User: The target is the thioredoxin-like negative regulator of GroEL from Pseudoteredinibacter isoporae: MSNRLIELSKSGHTSNPPLLLLWFSAQWCGPCRTMIPVFNQAQDSYAEVMNIIKVDVDQEQQLVSEFGIRAVPSFVLVGPNGVVDSRSGLAGYEELSQWFDHHLATFQN

The starting binder is a nanobody: QVQLQESGGGLVQPGGSLRLSCAASGSDFSKYILGWYRQPPGKQREWVATILPDGTIEYADSVKGRFAISRDNAKNTVYLQMNDLKPEDTAVYYCNAIRHGRLSWGQGTQVTVSS

The two are predicted to dock like this:
Amino acid sequence: MSNRLIELSKSGHTSNPPLLLLWFSAQWCGPCRTMIPVFNQAQDSYAEVMNIIKVDVDQEQQLVSEFGIRAVPSFVLVGPNGVVDSRSGLAGYEELSQWFDHHLATFQN
Amino acid sequence: QVQLQESGGGLVQPGGSLRLSCAASGSDFSKYILGWYRQPPGKQREWVATILPDGTIEYADSVKGRFAISRDNAKNTVYLQMNDLKPEDTAVYYCNAIRHGRLSWGQGTQVTVSS
Repeated sequence: MSNRLIELSKSGHTSNPPLLLLWFSAQWCGPCRTMIPVFNQAQDSYAEVMNIIKVDVDQEQQLVSEFGIRAVPSFVLVGPNGVVDSRSGLAGYEELSQWFDHHLATFQN
Repeated sequence: QVQLQESGGGLVQPGGSLRLSCAASGSDFSKYILGWYRQPPGKQREWVATILPDGTIEYADSVKGRFAISRDNAKNTVYLQMNDLKPEDTAVYYCNAIRHGRLSWGQGTQVTVSS
């Protein structure tokens, strides 16, 4: 885990959650902008179980390289033992929340 | 809010079988991710099996081929069929339900595998 990732994980509003979600986006990305309501809903719904961190690919080149991000929006789930899963592309809240919930179900808490 | 109640636990000899049930009350059960967990004596709770709304199923390596999870949405019930039981399967078994980051847990049912 890079020093930058460690620094970002400390800025979440929930201490010590089981999952960390990196939500890669860019200002020039139309689909990313349409997902702002989905991001806000996920922040609200998952506040106690997941830190969701928006990563601007133009400002976080180290993280982009580290996770091999080739398109936005992209999503990387990080658990206690490293990367759990990743996906890319536009998604609705129900689709994304089922993906989150699936991985939350497999962690022991 | 989903409320969950487990049943079907008990004492069984090694090699035996048990079927656990977990009844849910409240909202639409069909949209939840459902799972079984267990807490062996003196150990932390551990994941056993998960069934997704689309029917996708996953098992912990220690129970693959011996346990089968299933759901009956009409009865708001999730099941765990446990076959070829071993002493290390002794635990309190809990079901859970997850939707939109919200976890609901049952009270647990004791399973004891002993000769």

Where do they meet?

Expert: All structures and binding outcomes here are computed predictions, not measurements. Numbering runs sequentially along each chain, without an antibody scheme.

The site is mostly helical, covering target Tyr93 to Thr106 and nearby Tyr46. The binder's CDR3 loop reaches target Tyr46, Tyr93, Glu94, Asp101 and Leu104. CDR1 and CDR2 gather around target His102, while framework Tyr37 and Trp47 meet target Ala105 and Thr106.

User: Binder Gly101, in CDR3, hydrogen-bonds through its backbone to target Tyr46 and Asp101. Is complex formation favoured or disfavoured by Gly101 to Glu?

Expert: Strongly disfavoured, in the prediction. No reliable pose emerges, probably because such a close backbone approach leaves little room for a side chain. Target Asp101 may also repel the added charge.

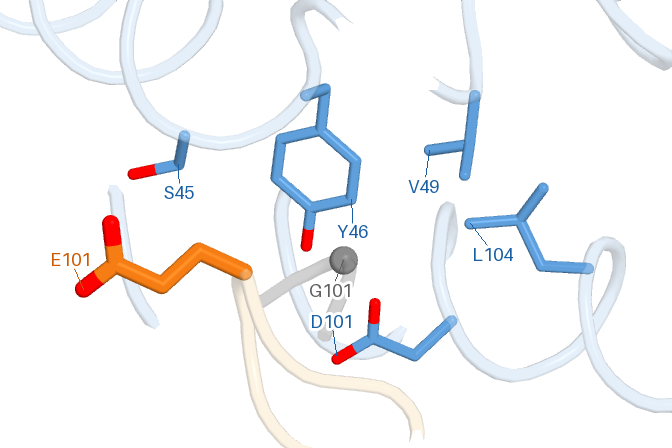
Gly101 to Glu, overlaid on the earlier pose near target Tyr46 and Asp101, with the old residue gray, the new orange and the target blue. Dashes in these pictures mark polar contacts in a single prediction; a bond that most other predictions lack is treated as absent in the text.

User: In CDR3, Arg99 forms a salt bridge with target Glu94, while Leu103 has no steady partner. Is changing Arg99, Gly101 and Leu103 all to Ile an improvement or a regression?

Expert: A large predicted regression, with no dependable placement. Losing the salt bridge and crowding the glycine's position could both contribute.

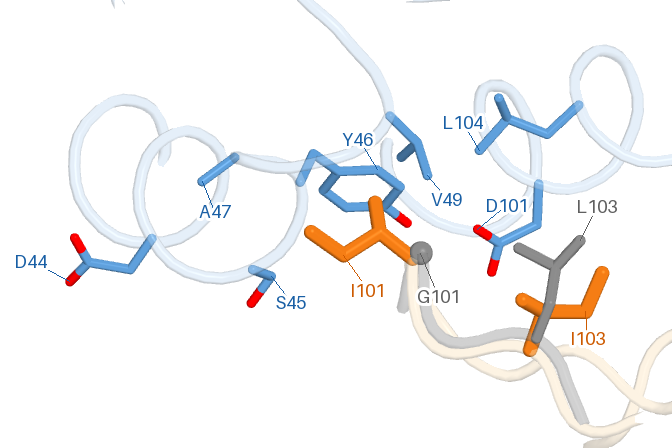
Gly101 to Ile and Leu103 to Ile, overlaid on the earlier pose near target Tyr46 and Leu104.

User: Leu52, in CDR2, rests against target His102. Do Leu52 to Phe, Gly101 to Thr and Leu103 to Phe make a better binder?

Expert: No, predicted far worse. The pose is uncertain, and replacing glycine is again a suspect, though the phenylalanines may share the blame.

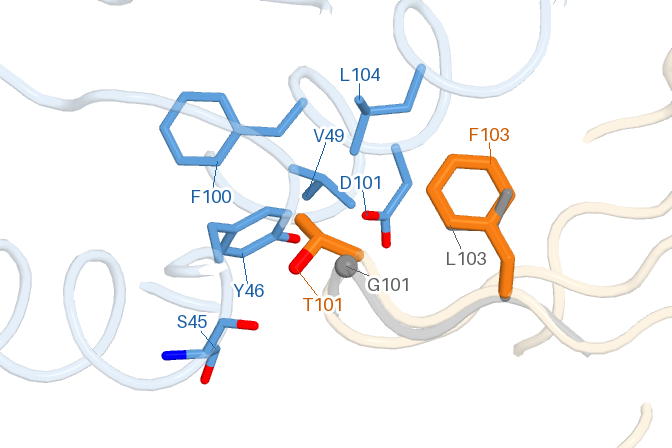
Gly101 to Thr and Leu103 to Phe, overlaid on the earlier pose near target Tyr46 and Asp101.

User: Ile98, in CDR3, lies against target Asp101 and Leu104. Do Ile98 to Thr, Gly101 to Ser and Leu103 to Ile impair binding?

Expert: Yes, predicted binding is severely impaired, with no convincing complex. Even serine may be too large, and threonine offers less nonpolar surface than isoleucine.

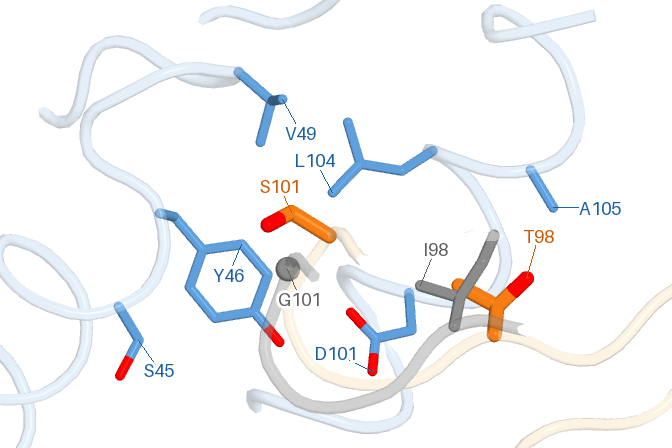
Gly101 to Ser and Ile98 to Thr, with target Tyr46, Asp101 and Leu104.

User: Binder His100 touches target Tyr93 and hydrogen-bonds to Glu94 and, through its backbone, Asp101. With Arg99 to Asn, His100 to Asn and Gly101 to Met, is the mutant a weaker or stronger partner?

Expert: Much weaker, the prediction suggests. It finds no settled pose, plausibly because neighbouring CDR3 anchors all change together.

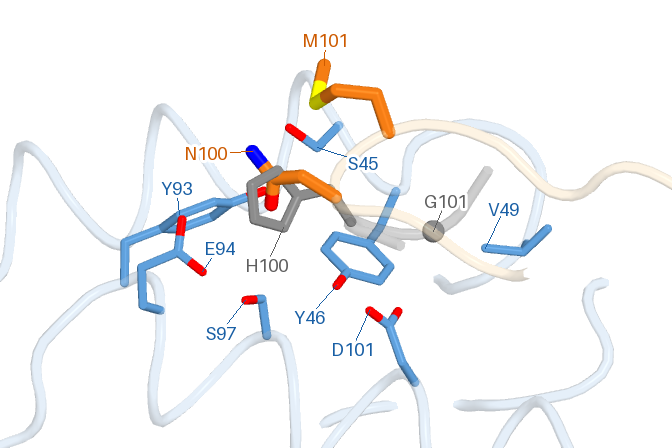
Gly101 to Met and His100 to Asn, overlaid on the earlier pose near target Tyr93, Glu94 and Asp101.

User: Is complex formation favoured by Leu52 to Thr alone, at the contact with target His102?

Expert: It is predicted to be disfavoured. The shorter threonine only grazes His102, which probably costs packing. The starting design remains the running best.

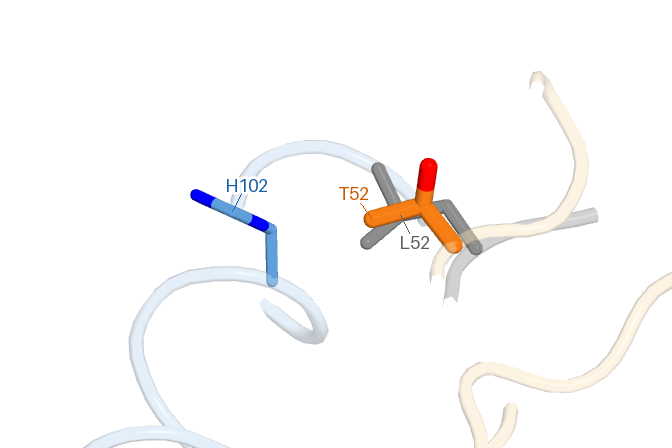
Leu52 to Thr beside target His102.

User: Neither Ile57 in CDR2 nor Leu103 in CDR3 holds a target contact. Is combining Leu52 to Thr, Ile57 to Glu and Leu103 to Asn an improvement or a regression?

Expert: A predicted improvement, and all three enter the running best. Asn103 hydrogen-bonds to target Gln108, Thr52 sits against target His102, and Glu57 has no lasting partner. Binder Tyr37 and Thr50 gain packing against target Gln108 and Ala105, respectively.

Since Thr52 alone fares worse, its companions appear to matter. The amide pairing with Gln108 is a plausible reason, but is not isolated here.

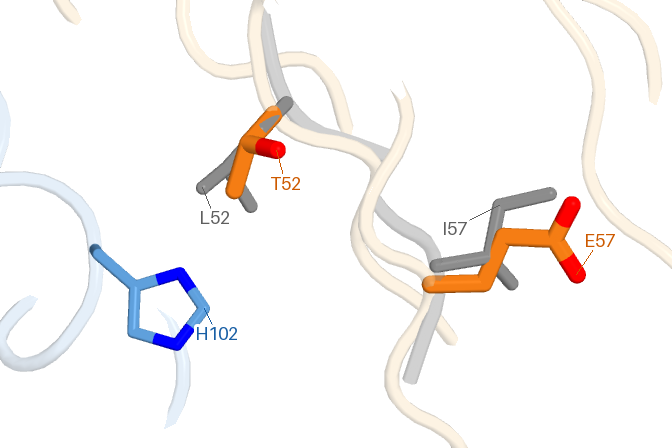
Leu52 to Thr and Ile57 to Glu, with target His102.

User: Does Asn103 to Arg, replacing that partner of target Gln108, give a better binder?

Expert: No, predicted worse. Arginine bonds instead to the backbone of target Leu104 and Phe107, and binder Ile98 gains contact with Leu104. However, framework Tyr37 and Arg45 lose hydrogen bonds to target Gln108 and the Asn109 backbone. The longer side chain may displace the target's tail.

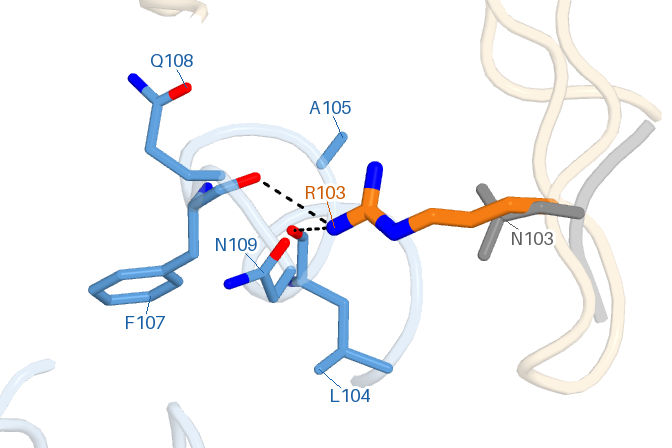
Asn103 to Arg among target Leu104, Phe107, Gln108 and Asn109.

User: Asn96, at the base of CDR3, only brushes target Gln108. Does Asn96 to Thr impair binding?

Expert: Yes, modelled binding is badly impaired, leaving no trustworthy pose. That faint contact does not explain it; perhaps Asn96 supports the loop's shape.

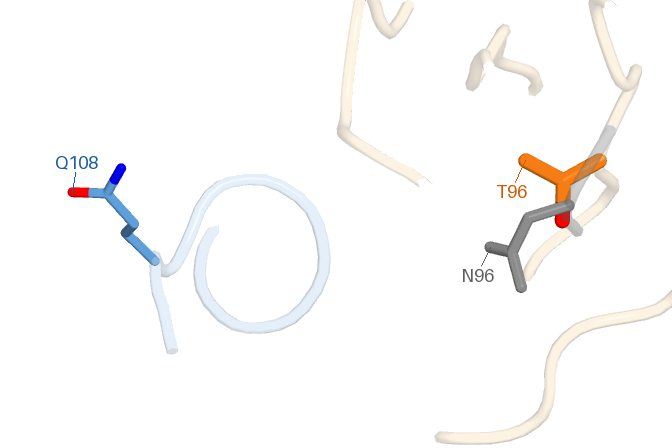
Asn96 to Thr near target Gln108.

User: Binder Thr52 meets target His102, and Ile98 now meets target Asp101 and Ala105. Do Thr52 to Tyr, Ile98 to Ala and Gly101 to Tyr make a weaker or stronger partner?

Expert: Far weaker, as computed, with no clear docking position. Alanine probably removes packing, while the rings may crowd the interface.

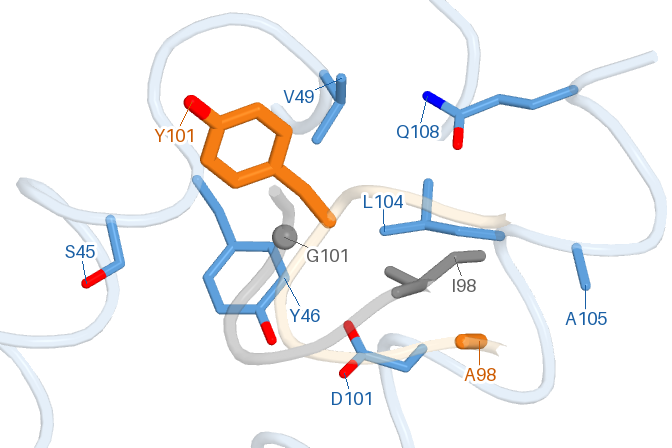
Gly101 to Tyr and Ile98 to Ala, with target Tyr46, Asp101 and Ala105.

User: Ile33, in CDR1, leans on target Asp101 and His102. Do Ile33 to Leu, Ile98 to Ala and Gly101 to Lys favour complex formation?

Expert: They are predicted to disfavour it heavily, and the pose is unresolved. Lysine brings no rescue despite the nearby target Asp101, consistent with a problem of space more than charge.

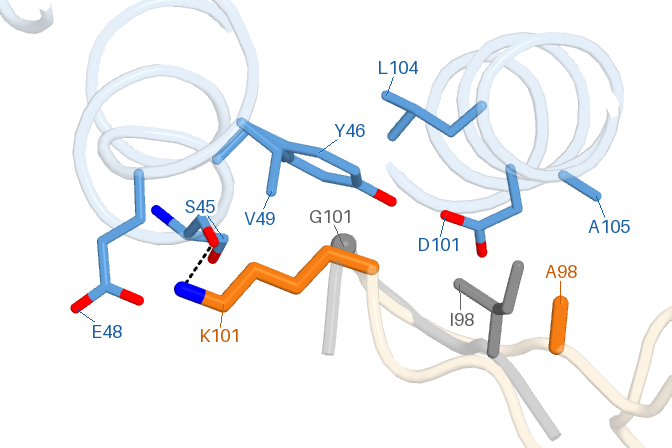
Gly101 to Lys and Ile98 to Ala, with target Tyr46, Glu48 and Asp101.

User: In the running best, CDR2 Glu58 touches target His102 without its original hydrogen bond. Is Glu58 to Asp an improvement or a regression?

Expert: A predicted improvement, and it is carried forward. Aspartate both touches and hydrogen-bonds to His102, so the shorter chain seems to position the carboxylate better.

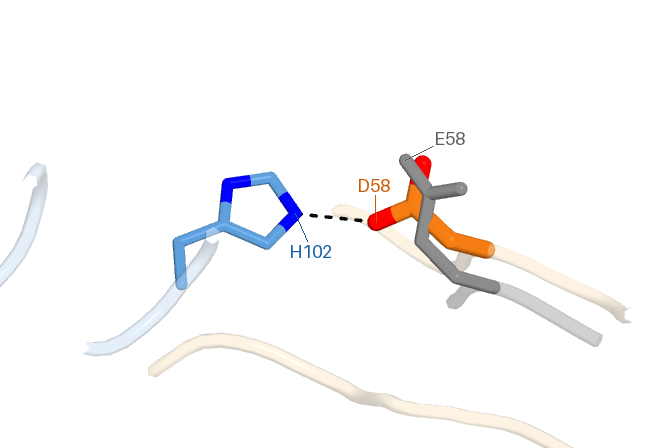
Glu58 to Asp beside target His102.

User: Binder Ile33, Ile98 and Gly101 all contact target Asp101. Do Ile33 to Ser, Ile98 to Glu and Gly101 to Ala give a better binder?

Expert: No, predicted much worse, without a credible pose. Likely costs include lost nonpolar packing, an acid facing Asp101 and a methyl group where space is tight.

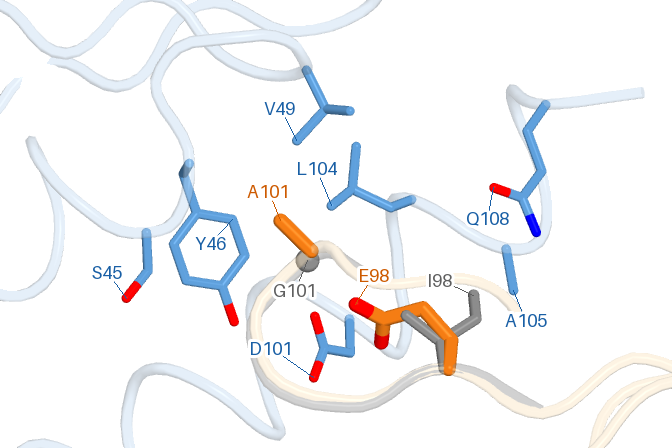
Gly101 to Ala and Ile98 to Glu, overlaid on the earlier pose near target Asp101 and Leu104.

User: CDR2 Pro53 rests on target Gln98, beside the Thr52 contact with target His102. Do Thr52 to Tyr, Pro53 to Ser and Ile98 to Val impair binding?

Expert: Yes, greatly, in the prediction. Tyr52 keeps the His102 contact, and Ser53 and the binder's Lys31 backbone hydrogen-bond to Gln98. But Val98 scarcely reaches target Asp101, binder Ile33 leaves His102, and Tyr37 loses its bond to target Ala105. The new bonds apparently cannot offset a loosened centre.

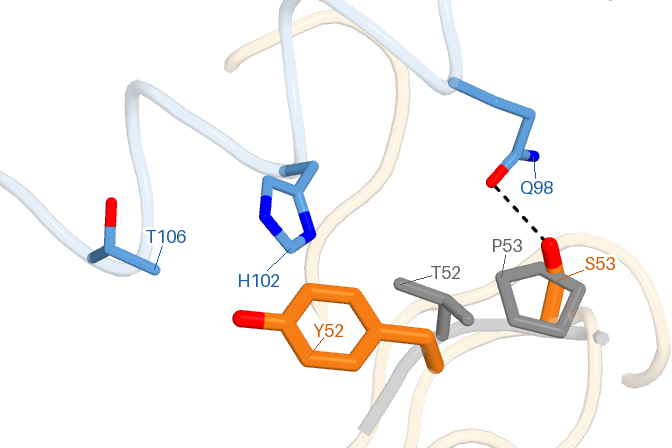
Thr52 to Tyr and Pro53 to Ser, with target Gln98 and His102.

User: Binder Ile33 touches target Asp101 and His102, Arg99 pairs with target Glu94, and Asn103 with target Gln108. Do Ile33 to Pro, Arg99 to His and Asn103 to Ser make a weaker or stronger partner?

Expert: Much weaker, by the prediction. Pro33 meets target Asp101 and Ala105, but His99 loses the salt bridge, Ser103 has no stable partner, and binder Asp58 loses its hydrogen bond to His102. These losses probably outweigh a new bond from binder Tyr32 to Glu94.

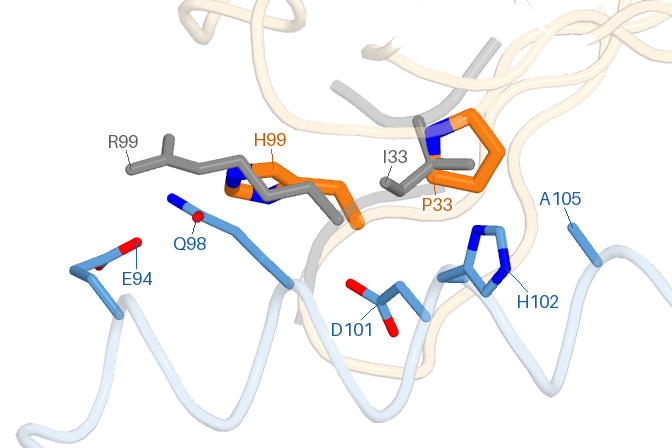
Ile33 to Pro and Arg99 to His, with target Glu94, Asp101 and His102.

User: CDR1 Lys31 skims target Glu94 and Gln98, while both binder Ile33 and Ile98 press on target Asp101. Is complex formation favoured by Lys31 to Asp, Ile33 to Thr and Ile98 to Leu?

Expert: Favoured, as modelled, and this mutant becomes the running best. Leu98 reaches target Leu104 as well as Asp101 and Ala105, while Thr33 keeps only the Asp101 contact. Asp31 sits near the like-charged Glu94. Leucine's broader packing may outweigh that repulsion, although no substitution is tested separately.

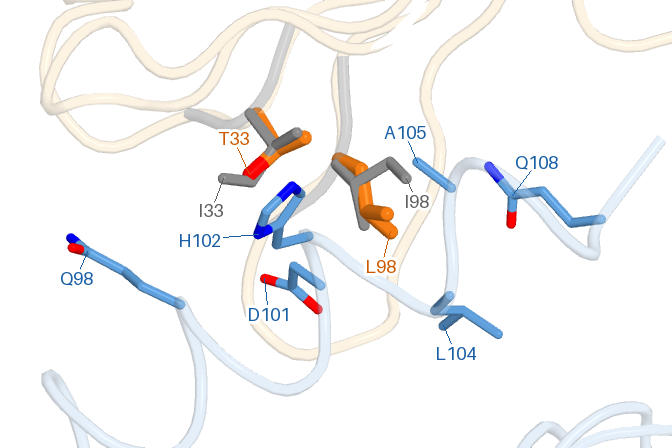
Ile98 to Leu and Ile33 to Thr, with target Asp101, Leu104 and Ala105.

User: Is Arg99 to Lys, at the salt bridge with target Glu94, an improvement or a regression?

Expert: Neither; predicted binding is on par, and arginine stays. Lysine only lightly contacts target Glu94 and Asp101, so a nearby positive charge may suffice.

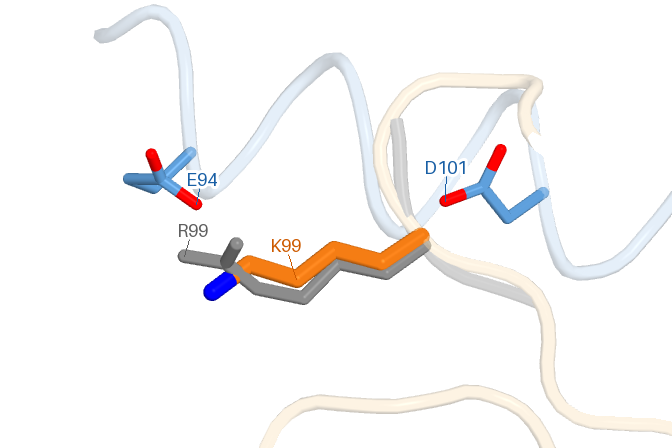
Arg99 to Lys near target Glu94 and Asp101.

User: CDR2 Thr50 and CDR3 Leu98 both touch target Ala105. Do Thr50 to Arg, Leu98 to Met and Gly101 to Arg give a better binder?

Expert: No, predicted far worse, with no well-defined complex. Either arginine could overfill a close-fitting spot, and methionine's effect cannot be separated.

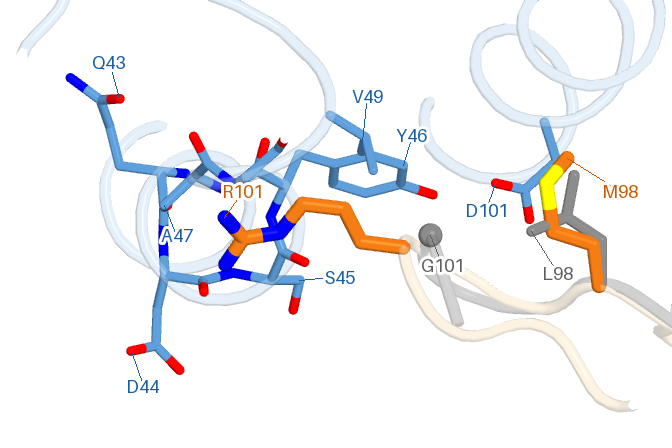
Gly101 to Arg and Leu98 to Met, overlaid on the earlier pose near target Tyr46 and Asp101.

User: Does Thr50 to Val, at that same contact with target Ala105, impair binding?

Expert: No; predicted binding is about the same, and threonine stays. Valine keeps the contact, binder Trp47 joins it, and Asp31 no longer lies close to target Glu94. The similar shape suggests that the hydroxyl is dispensable.

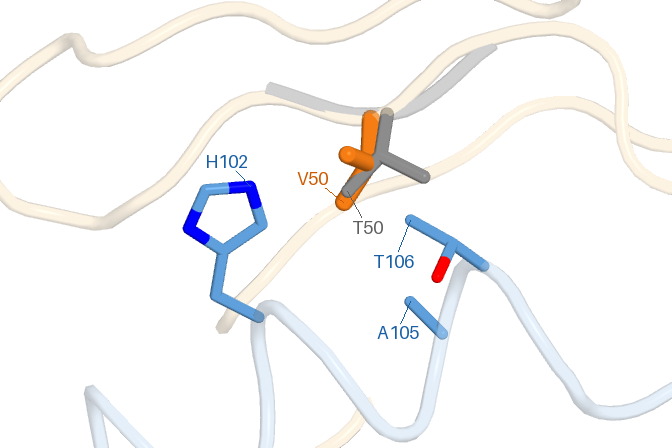
Thr50 to Val with target His102, Ala105 and Thr106.

User: Which design is best overall?

Expert: It carries Lys31 to Asp, Ile33 to Thr, Leu52 to Thr, Ile57 to Glu, Glu58 to Asp, Ile98 to Leu and Leu103 to Asn. Its interface is confidently modelled, and its predicted binding is far better than the starting design's.

Its sequence is: QVQLQESGGGLVQPGGSLRLSCAASGSDFSDYTLGWYRQPPGKQREWVATITPDGTEDYADSVKGRFAISRDNAKNTVYLQMNDLKPEDTAVYYCNALRHGRNSWGQGTQVTVSS

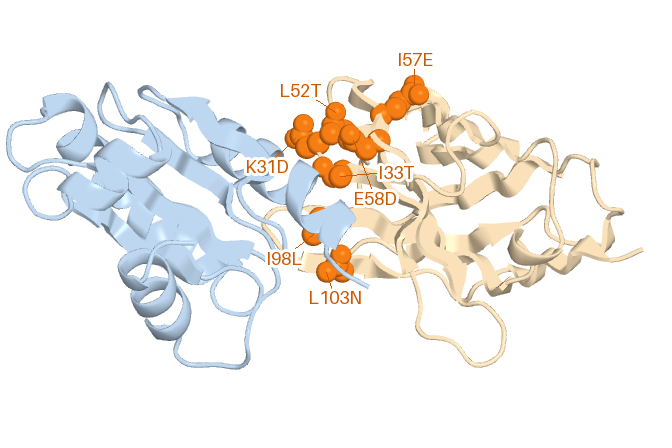
The final complex, with the target pale blue, the binder pale orange and side chains that differ from the start as orange spheres.

User: What does this target want from a binder?

Expert: The predictions favour a CDR3 that brings its backbone against target Tyr46 and Asp101 through Gly101. Around it, they favour an aliphatic side chain as large as leucine at binder position 98, a positive charge at 99 near target Glu94, and keeping His100 and Asn96.

Compact side chains suit the rest of the best design: Thr33 on target Asp101, Thr52 and Asp58 at target His102, and threonine or valine at 50 over target Ala105. Binder Asn103, Tyr37 and Arg45 hold the target's tail at Gln108 and Asn109.

The predictions argue against arginine at binder position 103, against shrinking position 98 (seen only in combinations), and above all against replacing Gly101. Every mutant lacking that glycine is predicted to bind far worse, although only glutamate is tested alone.